The target is GrpE from Fusobacteriaceae, the nucleotide exchange factor of the chaperone DnaK. Its site is a mostly helical surface, where glycine, alanine and larger nonpolar residues lie between charged and amide side chains.

Target sequence: MTDEAKKEEVLEEGKEEILEAEEVKEETTEKVLSPEEEIGKLKAEIEDWKQSYLRKQADFQNFTKRKEKEIDELRQYSSQKIVEKLLGSLDNLERAISAAKETNDFDGLVQGVEMILRNIQDVMKSEGVEEIEALGKEFDPMFHHAVMQEDSPEFKDNEVMLELQKGYKMKDKVIRPSMVKVCKKS

Starting minibinder, 66 residues: GAEPKFEYIMRLHREGRPREAIRVTEALLRETEELLAGTSSPDDRREYKRVLARERLFKSIFERQL

The two are predicted to dock like this:
């Protein structure tokens, strides 16, 4: 279907189609890339993505370092608030001691110390600290530290008989277990 | 024993009412200062100084409840 006479006629039709194709081609000026050009473009895109990944990895490392520093500073500052709340109680203990020495007011000293103790307990409670219940409870090694044991008819086996030192928890975390005496039946 | 007035202000402290405890203690301070200024008895002066020191201490304790 393609001898030279038909090719010349096709060339004139092809010329019109080339002109139309040029108009369409200019309207859609995106080049049709050869396979080699497409591979080259894709390789450049891969390299761009690789560099972007490396940059973002560096940015993440810098972000992580900054966040670790912020956490450390937050840890340091978090204790300042509790210390400030306790400074007033420290001052009042000093005043109570001075007043007792100056005036020999034992009853006033006892009353003052009891109120200061309550104020300290209220500060601790405002921070989420609570006493661990121990006396009369079943011994629990998560909350209690048994330092003595004794058989007694007044208590059940494994029951806390005596609280030697109060334990404390903050929300769900045990800060200090209660030191207790536990009933052990032989 | 605590005197009735001290028992009252200690109850206000237990109830978490520091502003009222301070107001009452300030009134007691003024009364005790007047008594101290108006006496020449050495025994009375010693007692009023003791009471005044306690009232000042209690006021400072109540102020930390605010």
């Amino acid at each position: 279907m393609t001898d030279e006479a038909k090719k010349e006629e096709v060339l004139e039709e092809g010329k019109e189609e080339i002109l139309e194709a040029e108009e369409v081609k200019e309207e859609t000026t995106e080049k049709v890339l050869s396979p080699e050009e497409e591979i080259g473009k894709l390789k450049a895109e891969i390299e761009d993505w690789k560099q972007s990944y490396l940059r973002k990895q560096a940015d993440f490392q810098n972000f992580t370092k900054r966040k670790e520093k912020e956490i450390d500073e937050l840890r340091q500052y978090s204790s300042q608030k509790i210390v400030e709340k306790l400074l007033g109680s420290l001052d009042n203990l000093e005043r109570a001691i001075s007043a007792a020495k100056e005036t020999n007011d034992f009853d006033g000293l006892v009353q003052g110390v009891e109120m200061i103790l309550r104020n300290i307990q209220d500060v601790m409670k405002s921070e989420g600290v609570e006493e661990i219940e121990a006396l009369g409870k079943e011994f629990d090694p998560m909350f209690h530290h048994a330092v003595m044991q004794e058989d007694s008819p007044e208590f059940k086996d494994n029951e806390v008989m005596l609280e030697l030192q109060k334990g404390y928890k903050m929300k769900d975390k045990v800060i200090r277990p209660s030191m207790v005496k536990v009933c052990k039946k032989s | 024993g605590a005197e009735p007035k001290f028992e009252y202000i200690m109850r206000l402290h237990r109830e978490g009412r520091p502003r009222e405890a301070i107001r009452v203690t300030e009134a007691l301070l003024r009364e005790t200062e007047e008594l101290l200024a108006g006496t020449s008895s050495p025994d009375d002066r010693r007692e009023y100084k003791r009471v005044l020191a306690r009232e000042r201490l209690f006021k400072s304790i109540f102020e930390r409840q605010l």

The binder meets the site with its first and third helices. Each mutant is made from the best design so far, called the parent, and compared with it. All structures and outcomes here are computed, and none is measured by experiment.

## Mutant 1: L57A+F58W

Grafting L57A+F58W onto the parent is predicted to loosen its grip on the target greatly. In the parent's third helix, Leu57 rests against target Arg95 and Ala96, and Phe58 against target Gln111 and Met115. The mutant cannot be placed reliably on GrpE. Alanine may leave a gap while tryptophan crowds the adjoining surface, but the two effects cannot be separated.

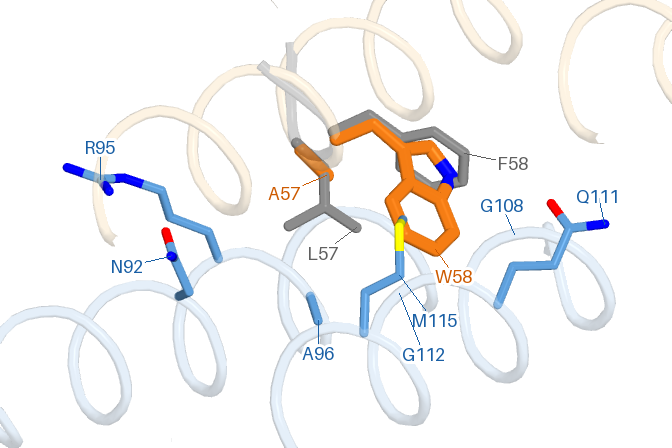
L57A+F58W laid onto the parent's pose, with old side chains gray, new ones orange and target residues, including Arg95, Ala96, Gln111 and Met115, blue. In every panel, a dashed line is a polar contact in that particular model; the text follows the consensus of the predictions, so the two can differ.

## Mutant 2: A2H+H13M

The modelled interface after A2H+H13M is much less stable. Binder Ala2 only grazes target Gln111, whereas His13, also in the first helix, lies against target Met115 and Arg118 and hydrogen-bonds to Asn119. Methionine lacks the ring nitrogens suited to such a bond, a possible cause, though no dependable complex emerges to check it.

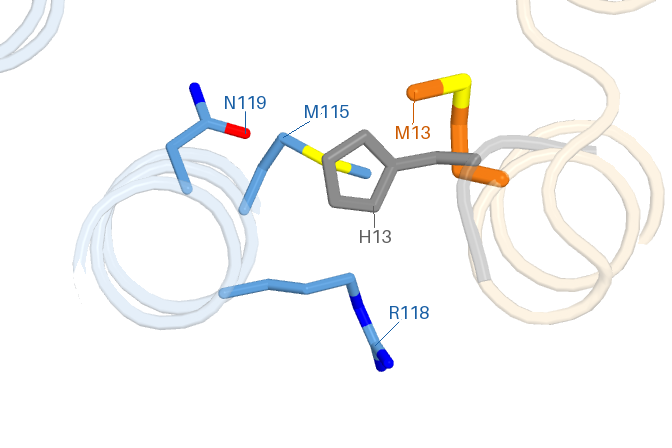
H13M beside target Met115, Arg118 and Asn119.

## Mutant 3: G1R+L57S

G1R+L57S sharply weakens predicted binding, leaving the binder's position uncertain. Gly1, at the binder's tip, has only marginal contact with target Asp107. The likelier cause is at position 57, where a small polar serine would offer target Arg95 and Ala96 little of leucine's nonpolar surface.

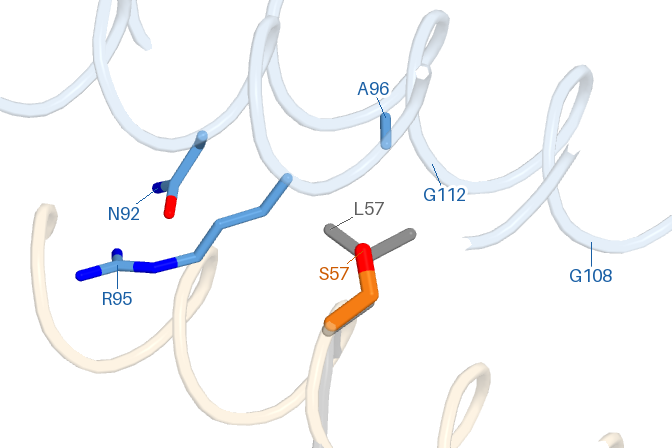
L57S overlaid on the parent's pose near target Asn92, Arg95 and Ala96.

## Mutant 4: H13L+A53I

The H13L+A53I mutant is expected to engage the target far less strongly than the parent, and it has no well-defined bound arrangement. Leucine cannot reproduce the hydrogen bond from binder His13 to target Asn119. Isoleucine meanwhile adds branched bulk where Ala53, in the third helix, skims target Ala99 and Thr103. Either swap could contribute.

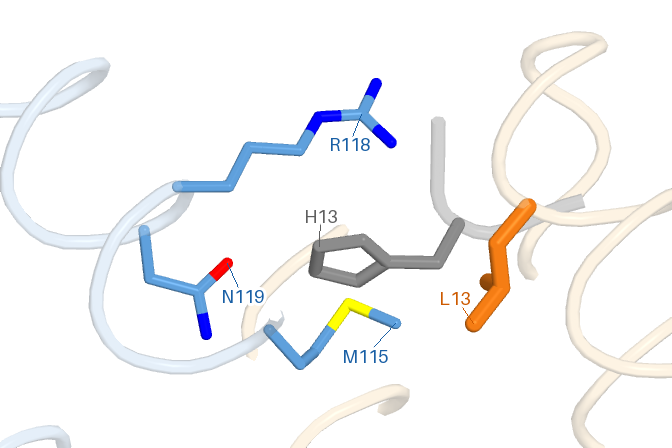
H13L with target Met115, Arg118 and Asn119.

## Mutant 5: K49M+R50N

Introducing K49M+R50N greatly loosens the parent's computed grip. In the third helix, Lys49 just brushes target Thr103, while Arg50 lies against Thr103 and forms a salt bridge with target Asp105. Asparagine is short and neutral, so loss of that charge pair is a reasonable explanation, although the mutant's own contacts are unresolved.

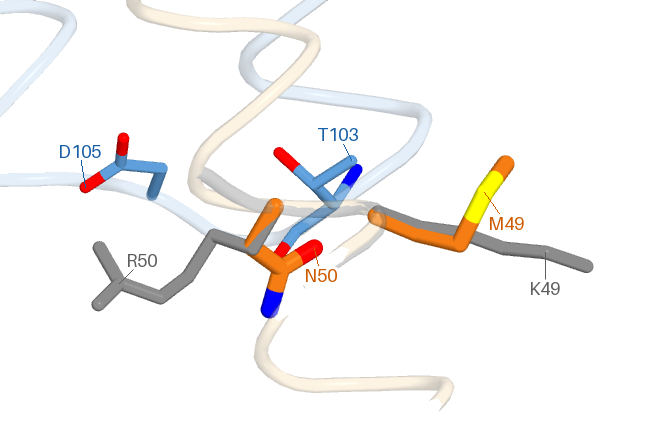
K49M+R50N laid onto the parent's pose beside target Thr103 and Asp105.

## Mutant 6: K49T+L57F

After K49T+L57F, the interface is predicted to be far less stable, with no trustworthy placement of the binder. Threonine replaces a lysine that scarcely reaches target Thr103. Phenylalanine keeps position 57 nonpolar, but its rigid ring may not fit where leucine meets target Arg95 and Ala96.

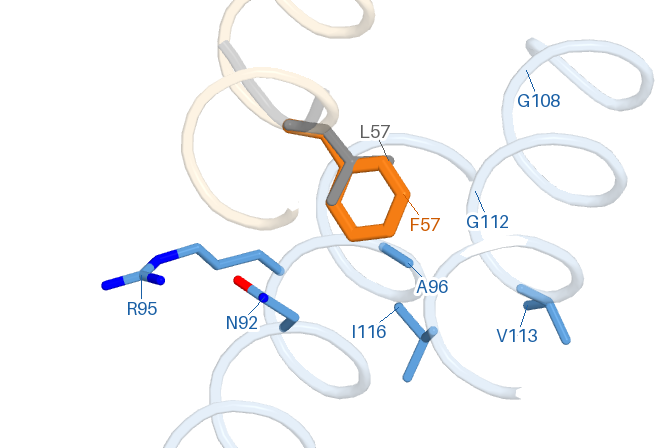
L57F overlaid on the parent's pose among target Arg95, Ala96, Gly112 and Ile116.

## Mutant 7: R14D+I61V

R14D+I61V severely weakens modelled binding. Binder Arg14, in the first helix, sits against the like-charged target Arg118, so aspartate could in principle relieve repulsion. Binder Ile61, in the third, nestles among target Asn92, Gly112, Met115 and Ile116, with a backbone hydrogen bond to Asn119. Valine may underfill this space, but no reliable structure confirms that.

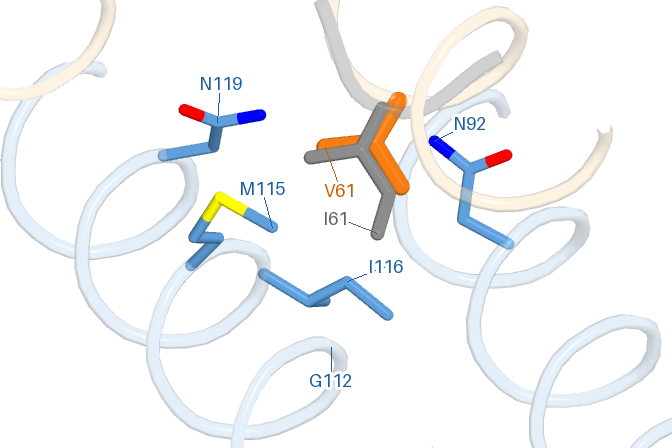
I61V laid onto the parent's pose among target Asn92, Gly112, Met115, Ile116 and Asn119.

## Mutant 8: F58Y+R64M

The F58Y+R64M mutant is predicted to engage GrpE much more weakly than the parent. Tyrosine adds a hydroxyl to the ring facing target Gln111 and Met115, which could be costly if buried without a partner. Methionine removes the charge of binder Arg64, which lies over target Gly88. The mutant's geometry is too uncertain to distinguish these effects.

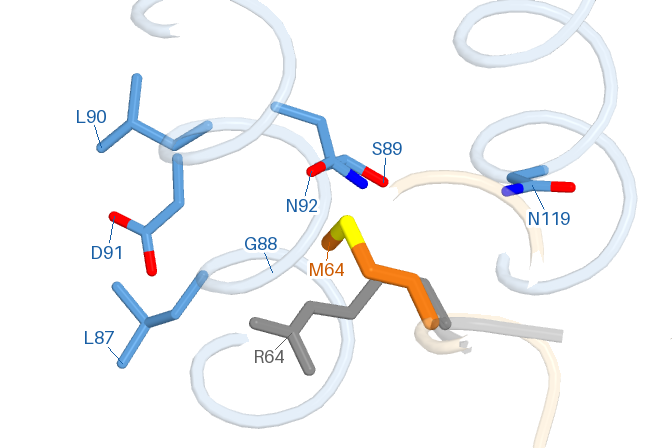
R64M overlaid on the parent's pose near target Gly88, Ser89 and Asn92.

## Mutant 9: T32V+F62A

Grafting T32V+F62A onto the parent loosens its predicted grip by a wide margin and yields no credible complex. Thr32, in the binder's second helix, has no persistent target contact, while Phe62, in the third, covers target Met115. Alanine probably leaves that methionine more exposed, though valine might also disturb the binder's fold.

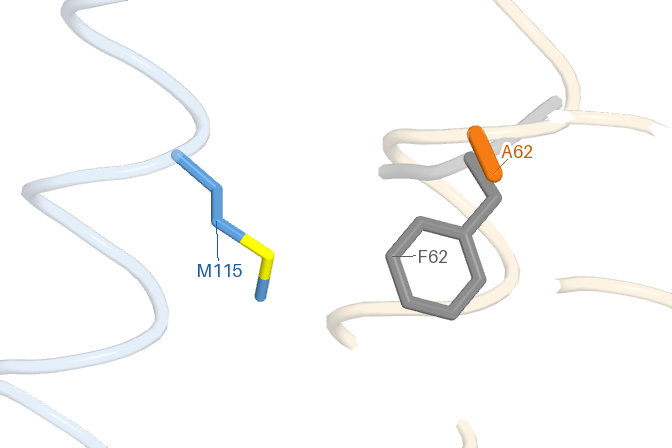
F62A laid onto the parent's pose next to target Met115.

## Mutant 10: R46V+L57A

The computed interface after R46V+L57A is far less stable, and its contacts cannot be assigned. Binder Arg46, in the third helix, makes no lasting contact with GrpE. Suspicion therefore falls on shortening Leu57 opposite target Arg95 and Ala96, a swap shared with mutant 1, although neither mutant isolates it.

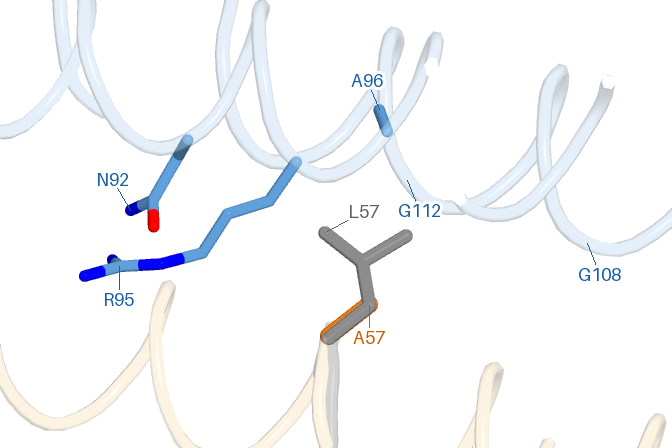
L57A overlaid on the parent's pose near target Arg95 and Ala96.

## Mutant 11: E34A+E55G

E34A+E55G strengthens predicted binding, and this mutant becomes the parent. Neither position 34, in the second helix, nor position 55, in the third, contacts the target consistently before or after the swaps. Elsewhere, binder Gln65 gains a hydrogen bond to target Asn119, while binder His13 loses its own bond to Asn119 and its packing against target Arg118. The close approach of like charges between binder Arg14 and Arg118 also disappears.

These shifts do not clearly explain the gain. Removing two glutamates may act indirectly, through overall charge or the way the helices settle together.

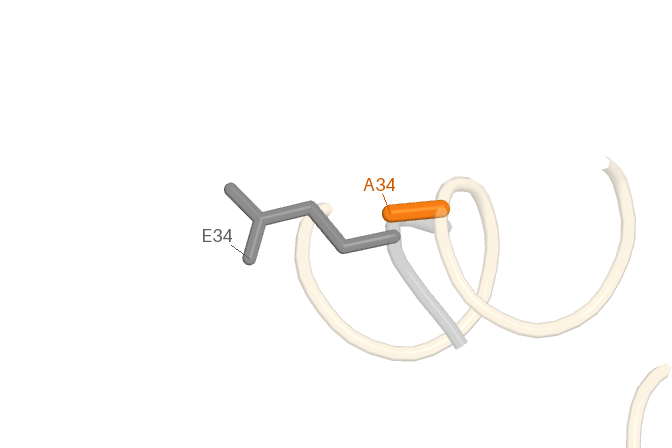
E34A, with no target residue close enough to be drawn.

## Mutant 12: M10S+R64L

The M10S+R64L mutant is expected to engage the target less strongly than its new parent. Met10, in the first helix, presses against target Gln111, whereas serine only skims Gln111 and Met115. Leucine at position 64 keeps the contact with target Gly88 but loses arginine's hydrogen bond to the backbone of target Lys85. Both losses plausibly contribute.

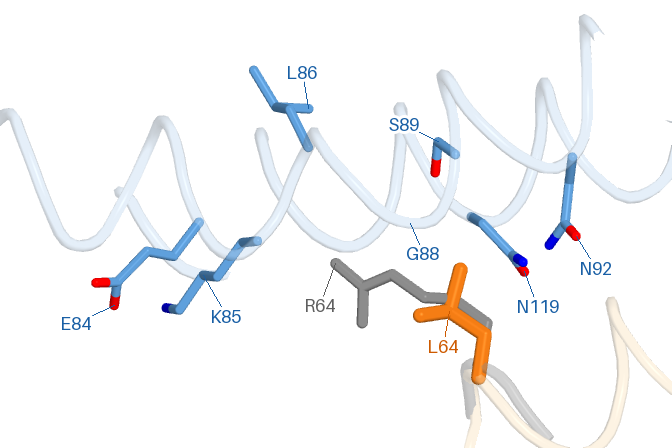
R64L near target Lys85, Gly88 and Ser89.

## Mutant 13: K49R+L57Q

Adding K49R+L57Q to the parent greatly loosens its modelled grip, and no convincing binding mode remains. K49R conserves the charge at a position on the fringe of target Thr103. Glutamine seems the more disruptive swap, since it puts a polar amide where binder Leu57 presents hydrocarbon to target Arg95 and Ala96.

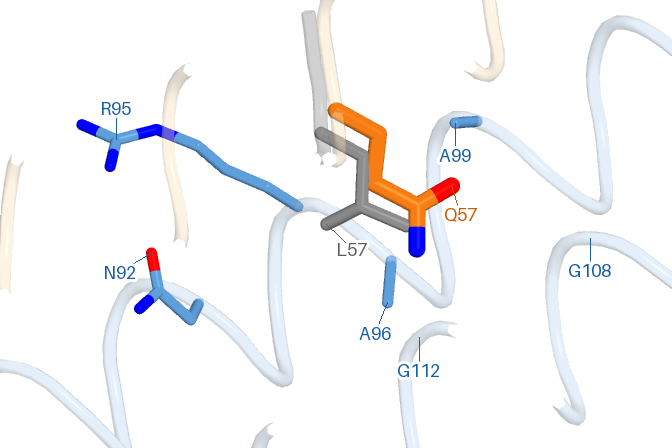
L57Q among target Asn92, Arg95, Ala96 and Ala99.

## Mutant 14: F62I+R64D

The interface after F62I+R64D is predicted to be more stable, and both swaps are carried forward. Binder Ile62 retains the packing against target Met115, suggesting that an aromatic ring is unnecessary there. Binder Asp64 stays against target Gly88 and hydrogen-bonds to the backbone of Ser89, replacing arginine's bond to the backbone of Lys85. A short hydrogen-bond acceptor may suit this stretch, where glycine leaves the main chain accessible.

Binder His13 also recovers its contacts with target Arg118 and Asn119, and binder Arg14 gains packing against Arg118, while binder Ser60 loses packing against target Arg95. Neither swap can be credited alone.

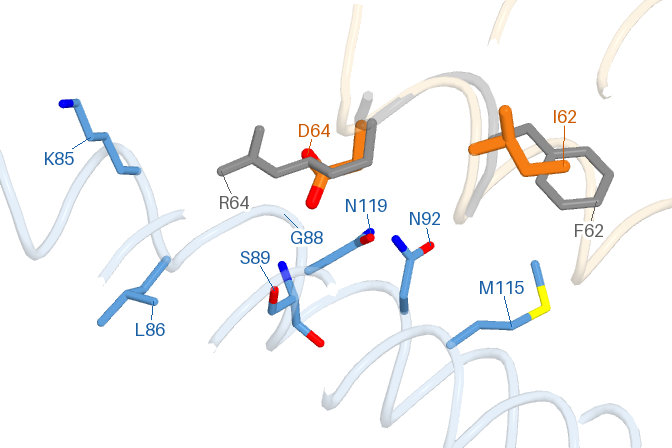
F62I+R64D with target Lys85, Gly88, Ser89 and Met115.

## Mutant 15: E3T+A53F

E3T+A53F leaves predicted binding about unchanged, so the parent is kept. Threonine gives up the faint contact of Glu3, in the first helix, with target Gln111. Phenylalanine at position 53 lies against target Ala99, Glu102 and Thr103, a patch that alanine hardly reaches. The added packing either matters little or is offset by E3T.

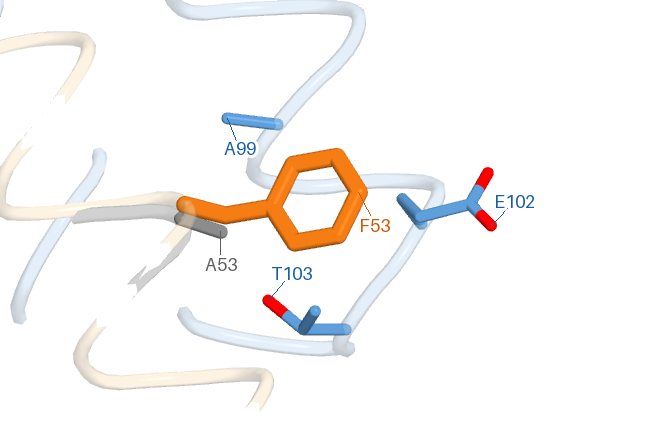
A53F beside target Ala99, Glu102 and Thr103.

## Mutant 16: R14E+I61N

The R14E+I61N mutant is computed to engage the target far less strongly than the parent, even though binder Glu14 forms a salt bridge with target Arg118 in place of a like-charge pairing. Binder Asn61 still meets target Asn92 and Met115, keeps the backbone bond to Asn119 and adds a hydrogen bond to Asn92, but it loses Gly112 and Ile116.

Elsewhere, binder His13 loses its hold on target Arg118 and Asn119, binder Ser60 exchanges its hydrogen bond to target Arg95 for packing, and binder Leu57 reaches target Gly112. The new polar contacts apparently cannot make up for these losses, of which isoleucine's nonpolar fit may be the most important.

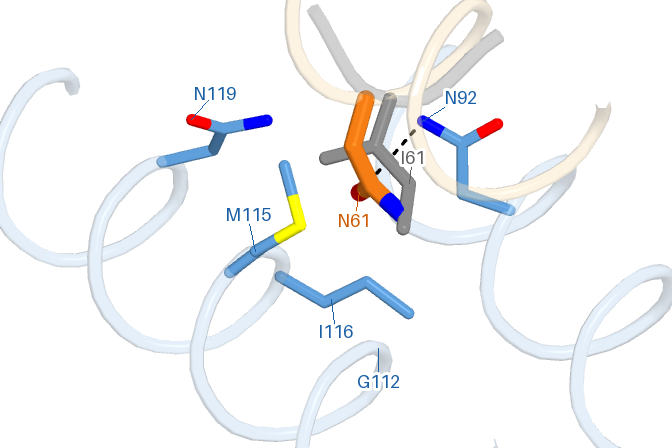
I61N among target Asn92, Gly112, Met115, Ile116 and Asn119.

## Mutant 17: R14W+A53V

Grafting R14W+A53V onto the parent leaves its predicted grip much the same, and neither swap is kept. Binder Trp14 lies against target Arg118 without arginine's like charge and makes a backbone hydrogen bond to it. Binder Val53 extends alanine's slight contact into packing against target Ala99, Glu102 and Thr103. These contacts look favorable and do not explain the lack of gain.

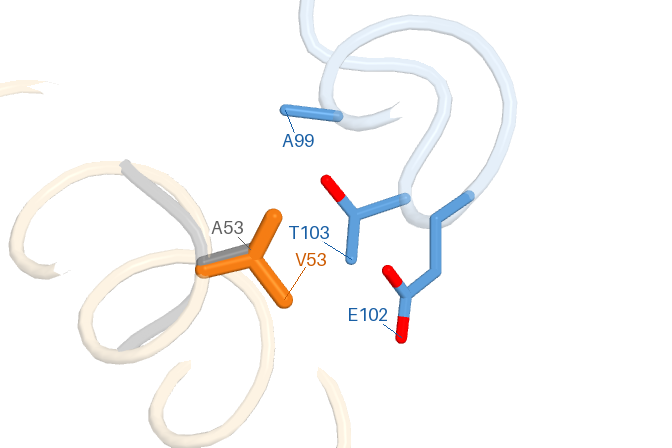
A53V beside target Ala99, Glu102 and Thr103.

## Mutant 18: R54K+I61L

The modelled interface after R54K+I61L is much less stable, with no reliable bound structure. In the parent's third helix, Arg54 forms a salt bridge with target Asp105, lies over Gly108 and hydrogen-bonds to Gln111. Lysine keeps the charge but may not span these partners as a guanidinium group does. Leucine matches binder Ile61 in size but branches differently, which could spoil the fit against target Gly112 and Ile116.

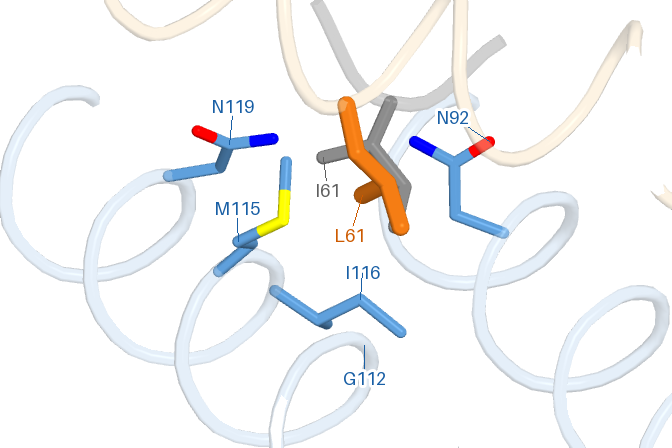
I61L among target Asn92, Gly112, Met115, Ile116 and Asn119.

## The best design and what the target favors

The best design is mutant 14, which carries E34A+E55G+F62I+R64D relative to the start. It is predicted to bind far better than the starting design, and its interface is modelled with confidence.

Final sequence: GAEPKFEYIMRLHREGRPREAIRVTEALLRETEALLAGTSSPDDRREYKRVLARGRLFKSIIEDQL

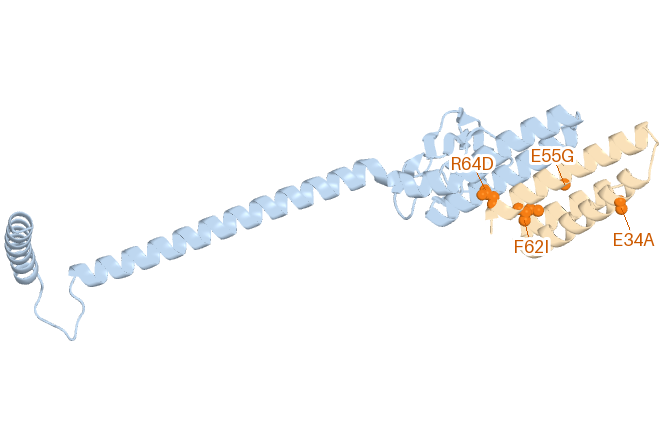
The final complex, with the target pale blue, the binder pale orange and the side chains changed by E34A+E55G+F62I+R64D as orange spheres.

The predictions favor a closely fitted nonpolar core on the binder's third helix: Leu57 against target Arg95 and Ala96, Phe58 against Gln111 and Met115, and Ile61 among Asn92, Gly112, Met115 and Ile116. Binder Met10 and a sizeable nonpolar residue at position 62 complete the cover of Met115.

Around this core they favor specific polar partners. Binder Arg50 and Arg54 pair with target Asp105, Ser60 hydrogen-bonds to target Asn92 and Arg95, His13 to target Asn119, and Asp64 to the target backbone at Ser89. Away from the interface, binder Ala34 and Gly55 together are preferred to glutamates.

Because every swap comes paired with another, preferences at single positions remain inferences. Binder positions 14 and 53 appear to accept larger nonpolar groups without clear benefit. The predictions argue against small, polar or aromatic replacements for Leu57, against trimming positions 10 or 62, and against removing the polar groups of His13 or the charge of Arg50. Even conservative swaps at Arg54, Phe58 and Ile61 occur only in mutants with much weaker predicted binding.